# Shaping a nanobody against acylphosphatase

Target, an acylphosphatase from Gammaproteobacteria: MFLTVLKSRKIVVSGKVQGVYYRASTREVARQLGLTGWVKNMSNGDVEAITCGESADLDALQKWMQTGPDGASVTALQASEVEMQAFSDFSIIR

Starting nanobody: QVQLQESGGGLVQPGGSLRLSCAASGTSSGLVYAGWYRQAPGKERELVASIQLGRKPKYAESVEGRFTISRDNVKNTLYLQMNSLKPEDTAMYYCRDELRESWGQGTQVTVSS

Predicted structure:
Amino acid sequence: MFLTVLKSRKIVVSGKVQGVYYRASTREVARQLGLTGWVKNMSNGDVEAITCGESADLDALQKWMQTGPDGASVTALQASEVEMQAFSDFSIIR
Amino acid sequence: QVQLQESGGGLVQPGGSLRLSCAASGTSSGLVYAGWYRQAPGKERELVASIQLGRKPKYAESVEGRFTISRDNVKNTLYLQMNSLKPEDTAMYYCRDELRESWGQGTQVTVSS
């Protein structure tokens, strides 16, 4: 008997990550990986995501987020497992 | 658990063309960052081309202008169009999911003079 184990992860990236299509690109990558959650710009200039899925897909998204789209320059990434949260899709908020 | 299956290899004369395909399968198996590698007998595996969502494709200098990497998001398939083939292109060709670090089994390309 196999059980799919879903986890939720908070990922915060710093650098030149706002105004460079980072959120839109993150949403598209997340959807391609079958992940749900959201991504938003933070007032301090960072981008924050909360995302849900299998660990391997979360790892893949996190690896992509270290680079981001053309025009982005990621200087730091912080990730932590958070209490499980369920979402219906992957959205950009605020 | 992404699985990758290459196809499209074969024997071709110099100057000919081949199109390689790499089908990805698995429940969460989108190819976001993927590439083609090749390995000739006795040599190290080398990057031929890579494509990443939202970025320009990259090519090894030896194949630029002759090879084109592309991706079909609907079929979840990676392609390598190889034109103007040379004997030096003879190798086993592998696709790789760069984010999940998964390899296919390979497809042989042989360019005979």

The site spans two helical stretches of the target, Ser25 to Leu33 and Ala56 to Thr67, and the loop carrying Pro69 and Asp70. Target Val29, Leu33, Ala60 and Trp64 offer nonpolar surface, while Glu28, Asp57, Lys63 and Asp70 supply charges. Numbering is sequential along each chain, not by an antibody scheme.

Every structure and binding outcome here is a computer prediction, not a measurement. Each mutant carries swaps in the nanobody and is compared with the parent sequence, the best design so far.

## CDR1 and CDR2 along the first helix

What do Gly30Lys and Gly54Arg do? Gly30 shares a backbone hydrogen bond with target Gln32, and Gly54 only grazes target Asp70.

Computed binding goes up, and both swaps enter the parent sequence. Arg54 forms a salt bridge with target Glu28, while Lys30 and the unchanged Leu53 rest against target Gln32. Side chains probably reach surface that glycine cannot, though neither swap can be credited alone.

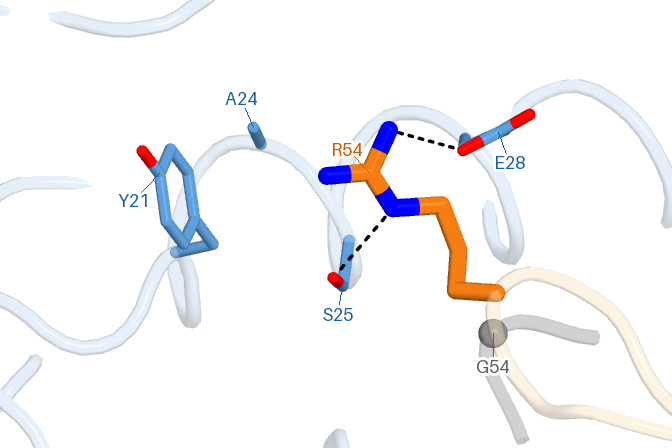
Gly54Arg, with the old residue gray, the new one orange, and target Tyr21, Ala24, Ser25 and Glu28 blue. Here and below, any dashes link polar atoms that lie close in one sampled model; the text counts only contacts that most of the models share.

How does a mutant with Ser28Arg and Lys30Thr fare? Ser28 hydrogen-bonds to target Asp57, and Lys30 lies against target Gln32.

The result is a predicted loss. Arg28 makes salt bridges with target Glu54 and Asp57 and touches Leu33 and Gly34, while Thr30 still meets Gln32. These contacts look favorable and do not explain the drop.

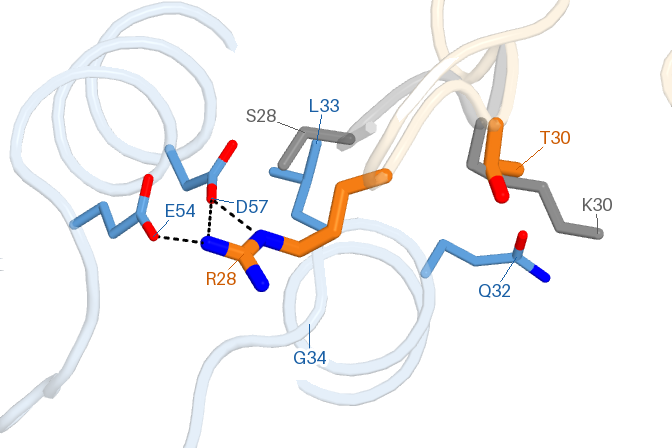
Ser28Arg and Lys30Thr near target Gln32, Glu54 and Asp57, with the old binder laid onto the new pose.

## The nonpolar surface of the helices

What happens with Leu53Tyr and Leu99Arg? Leu53 sits against target Glu28, Val29 and Gln32, and Leu99, in CDR3, against target Ala60, Lys63 and Trp64.

Computed binding goes down sharply. The mutant cannot be placed reliably on the target, so its contacts are unknown. Tyrosine may crowd the first helix, and arginine may bring unwelcome positive charge near Lys63.

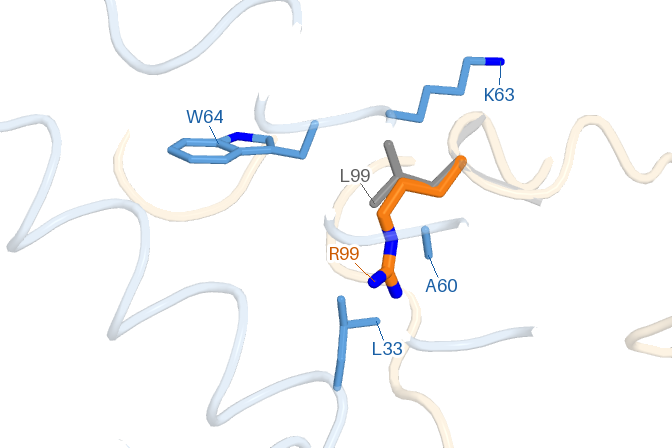
Leu99Arg laid onto the earlier design's pose, beside target Leu33, Ala60, Lys63 and Trp64.

And with Glu98Asp and Leu99Glu? Glu98 has a backbone hydrogen bond to target Lys63, next to Leu99's patch on Ala60 and Trp64.

This is a large predicted loss, with no dependable bound structure. One plausible cause is the cost of stripping water from a carboxylate at position 99 to lay it on nonpolar surface.

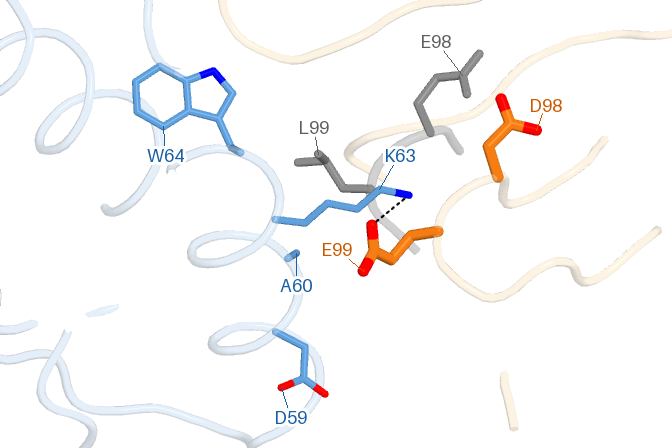
Leu99Glu and Glu98Asp with target Asp59, Ala60, Lys63 and Trp64.

What comes of Leu99Phe with Arg100His? Leu99 contacts target Ala60, Lys63 and Trp64, while Arg100 forms a salt bridge with target Asp57.

Computed binding falls steeply, and the mutant's placement is uncertain. Phenylalanine is nonpolar but may be too bulky here, and a mostly neutral histidine would probably give up the salt bridge.

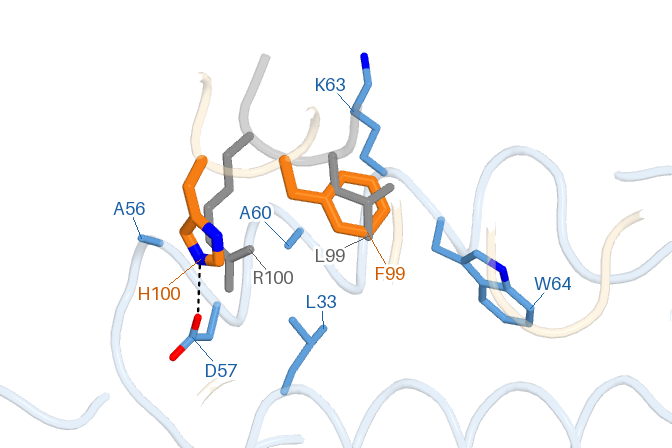
Leu99Phe and Arg100His with target Asp57, Ala60, Lys63 and Trp64.

How do Ser28Leu and Leu53Phe compare with the parent sequence? There, Ser28 hydrogen-bonds to target Asp57, and Leu53 lies on target Glu28, Val29 and Gln32.

They bring a large predicted loss and no trustworthy pose. A leucine side chain cannot make serine's hydrogen bond, and the ring at 53 may be too large, as suspected for tyrosine.

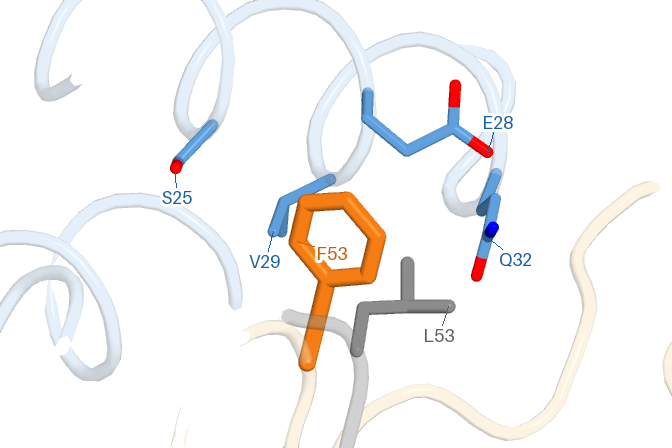
Leu53Phe with target Ser25, Glu28, Val29 and Gln32.

What about Leu53His with Arg100Leu? These replace the leucine on target Val29 and the arginine paired with target Asp57.

Computed binding goes far down, leaving no clear arrangement to inspect. Histidine puts another ring at 53, and leucine cannot pair with an acid, so either swap could be responsible.

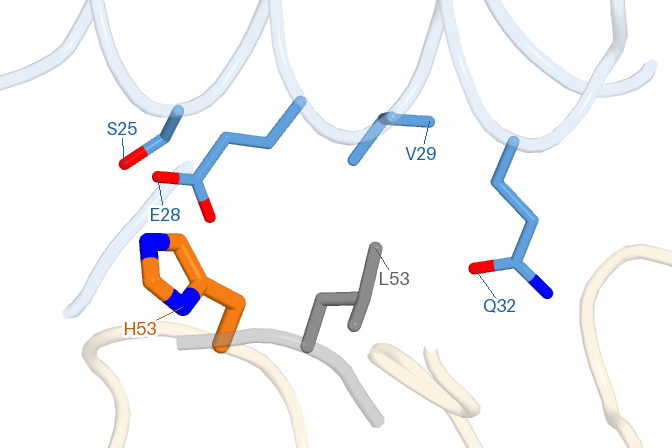
Leu53His with target Ser25, Glu28, Val29 and Gln32.

## Around target Glu28 and Lys63

Which way do Lys30His and Arg54Thr move the prediction? Lys30 leans on target Gln32, and Arg54 pairs with target Glu28.

Computed binding goes down. His30 keeps contact with Gln32 and adds a backbone hydrogen bond to it, while Thr54 settles against target Ser25. The missing salt bridge is the likelier cause.

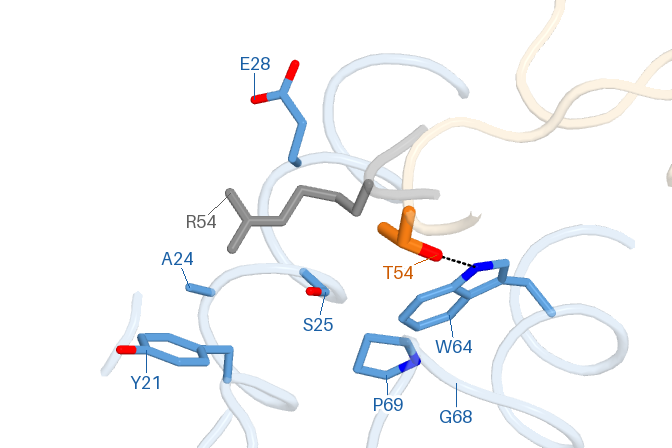
Arg54Thr with target residues including Ser25, Glu28 and Pro69.

What is the effect of Arg54His and Glu101Gln? Both old residues make salt bridges, Arg54 with target Glu28 and Glu101 with target Lys63.

The mutant shows a predicted loss. His54 touches target Ser25 and Glu28, Gln101 hardly reaches Lys63, and binder Leu53 loses contact with target Gln32. Giving up the charge pairs probably matters, though their shares cannot be separated.

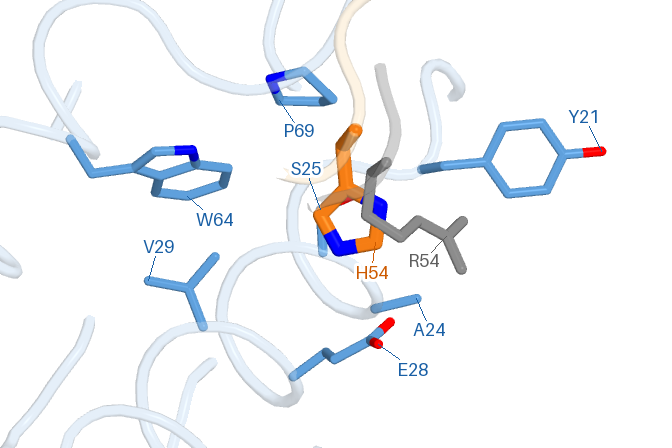
Arg54His with target residues including Ser25, Glu28 and Val29.

Do Thr27Val and Glu98Tyr change anything? Thr27 brushes target Glu54, and Glu98 has its backbone hydrogen bond to target Lys63.

They lower computed binding. Val27 finds no steady partner, and Tyr98 only skims Lys63. The ring seems to add bulk without useful packing, but these small contact changes leave the cause unclear.

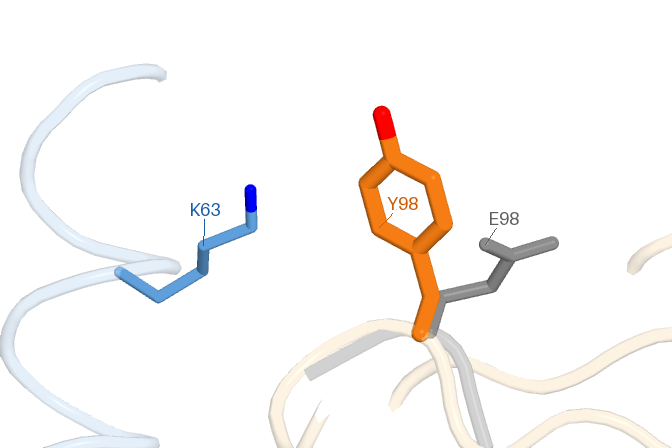
Glu98Tyr beside target Lys63.

What follows from Glu98Asp with Leu99Ala? Glu98 bonds through the backbone to target Lys63, and Leu99 covers target Ala60, Lys63 and Trp64.

The predicted gain is large, and both swaps join the parent sequence. Ala99 touches only Ala60, and Asp98 makes little contact with Lys63. Elsewhere, binder Ser29 gains a hydrogen bond to target Asp57, and binder Tyr33 and Gln52 pack against Lys63 and Trp64 respectively.

The earlier Leu99Glu mutant also carried Asp98, so the gulf between these two mutants comes from position 99. A small side chain there may let neighboring loops settle closer to the target.

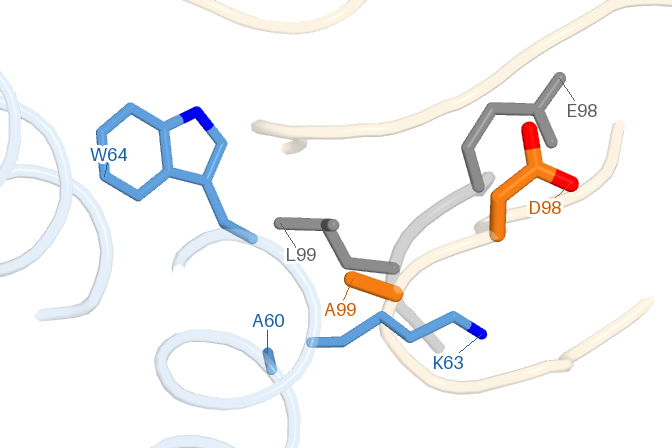
Leu99Ala and Glu98Asp with target Ala60, Lys63 and Trp64.

## CDR2 and its neighboring loops

How does the nanobody respond to Leu53Asn and Lys56Tyr? Leu53 lies on target Glu28, Val29 and Gln32, with a backbone hydrogen bond to Trp64. Lys56 has one to target Asp70.

Computed binding drops a long way. The nanobody adopts a different pose, in which neither new residue holds a steady contact. Asparagine is close to leucine in size, so its polarity may be the trouble, although Tyr56 could contribute.

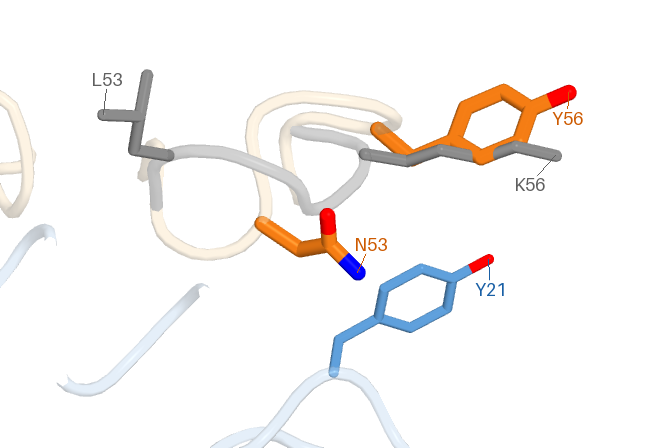
Leu53Asn and Lys56Tyr with target Tyr21, the old binder laid onto the new pose.

Where do Leu53Glu and Arg55Lys lead? Leu53 rests on target Glu28, Val29 and Gln32. Arg55 hydrogen-bonds to the target backbone at Gly68 and Pro69 and forms a salt bridge with Asp70.

They lead to a large predicted loss. Glu53 hydrogen-bonds to Gln32 but sits close to the like charge of Glu28. Lys55 keeps the salt bridge and loses the bond to Pro69. Repulsion is a likely cause, perhaps compounded by lysine's more limited hydrogen bonding.

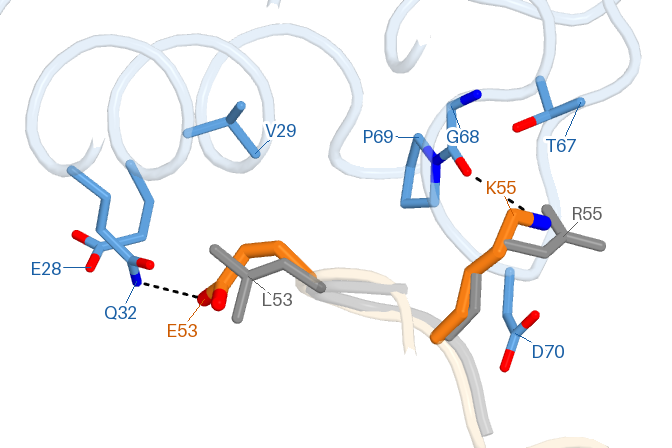
Arg55Lys and Leu53Glu with target Glu28, Gln32, Gly68, Pro69 and Asp70.

What do Gln52Phe and Leu53Val bring? Gln52 touches target Trp64 and hydrogen-bonds to Thr67, while Leu53 spans target Glu28, Val29 and Gln32.

They bring a predicted gain, and this mutant becomes the parent sequence. Phe52 lies against Trp64 and Thr67, and Val53 keeps the Val29 contact and the backbone bond to Trp64. Binder Arg55 gains packing and a hydrogen bond to the backbone of Thr67, while target Asp70 loses its salt bridge with Arg55 and its bond to binder Lys56. A ring on Trp64 beside a compact nonpolar residue may fit well enough to outweigh those losses, but neither swap is tested alone.

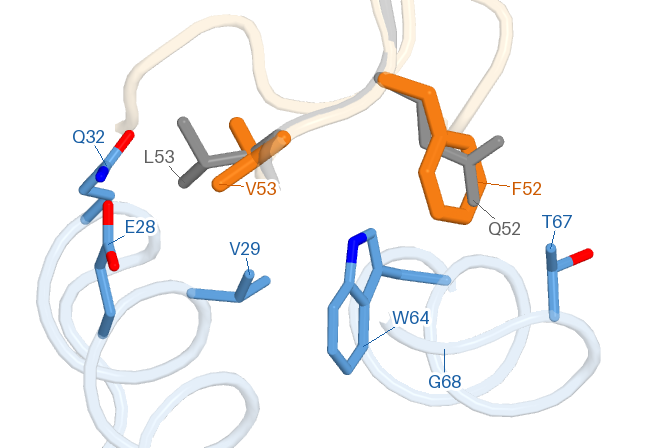
Leu53Val and Gln52Phe with target residues including Val29, Trp64 and Thr67.

How do Val53His and Ala99His perform together? Val53 contacts target Val29 and Trp64, and Ala99 sits on target Ala60.

A large predicted loss follows, and no convincing complex emerges. Crowding is a reasonable guess, since every mutant with a ring at either position fares similarly.

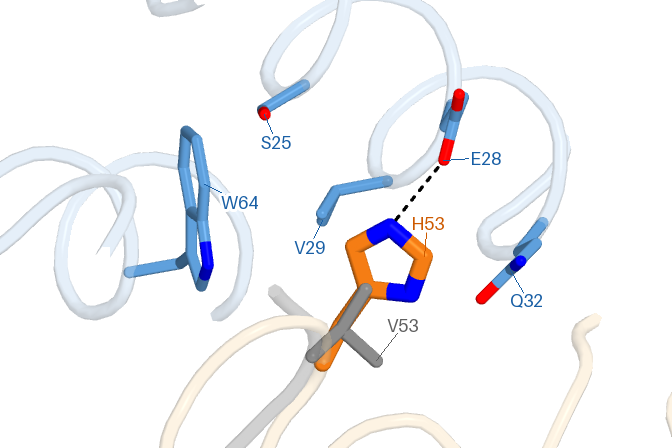
Val53His with target Glu28, Val29, Gln32 and Trp64.

What results from Ser29Leu with Arg54Lys? Ser29 hydrogen-bonds to target Asp57 and the backbone of Leu33. Arg54 pairs with target Glu28, touches Pro69, and hydrogen-bonds to Ser25 and, backbone to backbone, Asp70.

Computed binding goes down heavily, without a reliable pose. Leucine removes the hydroxyl at 29, and lysine keeps the charge at 54 but may not reproduce arginine's hydrogen bonds. Either could explain the fall.

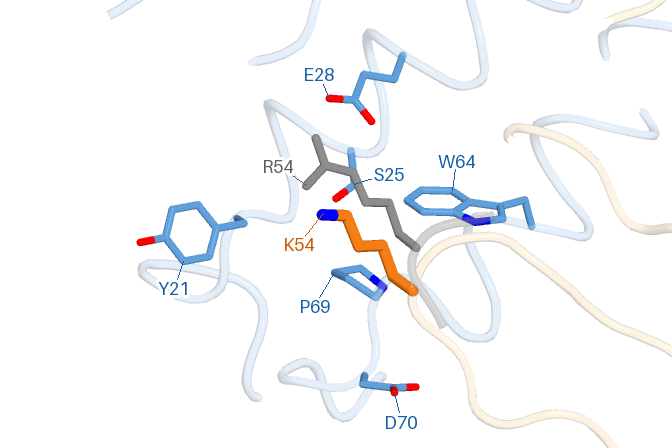
Arg54Lys with target Ser25, Glu28, Pro69 and Asp70.

## The whole interface

The best design carries Gly30Lys, Gln52Phe, Leu53Val, Gly54Arg, Glu98Asp and Leu99Ala. It shows a large predicted gain over the start, and its interface is modelled with confidence.

Its sequence: QVQLQESGGGLVQPGGSLRLSCAASGTSSKLVYAGWYRQAPGKERELVASIFVRRKPKYAESVEGRFTISRDNVKNTLYLQMNSLKPEDTAMYYCRDDARESWGQGTQVTVSS

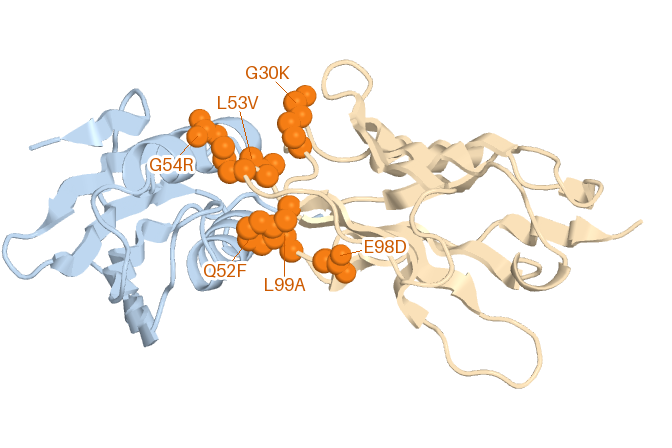
The final complex, with the target pale blue, the binder pale orange and side chains that differ from the start as orange spheres.

On the nonpolar surface, the predictions favor an aromatic residue at binder position 52 against target Trp64, a compact aliphatic one at 53 against Val29, and a very small one at 99 against Ala60. Binder Val32 extends this packing to target Leu33.

Around that patch, they favor binder Arg54 for target Glu28, Arg55 for the backbone from Thr67 to Pro69, Arg100 for Asp57 and Glu101 for Lys63. Binder Ser29 supplies a small hydrogen-bonding group for Asp57, while Lys30 and framework Arg71 and Asn73 engage target Gln32.

Because the swaps come in pairs, most single-position lessons are inferences. Still, the predictions argue against rings or polar side chains at 53, bulky or charged ones at 99, and giving up the salt bridges to target Glu28, Asp57 and Lys63.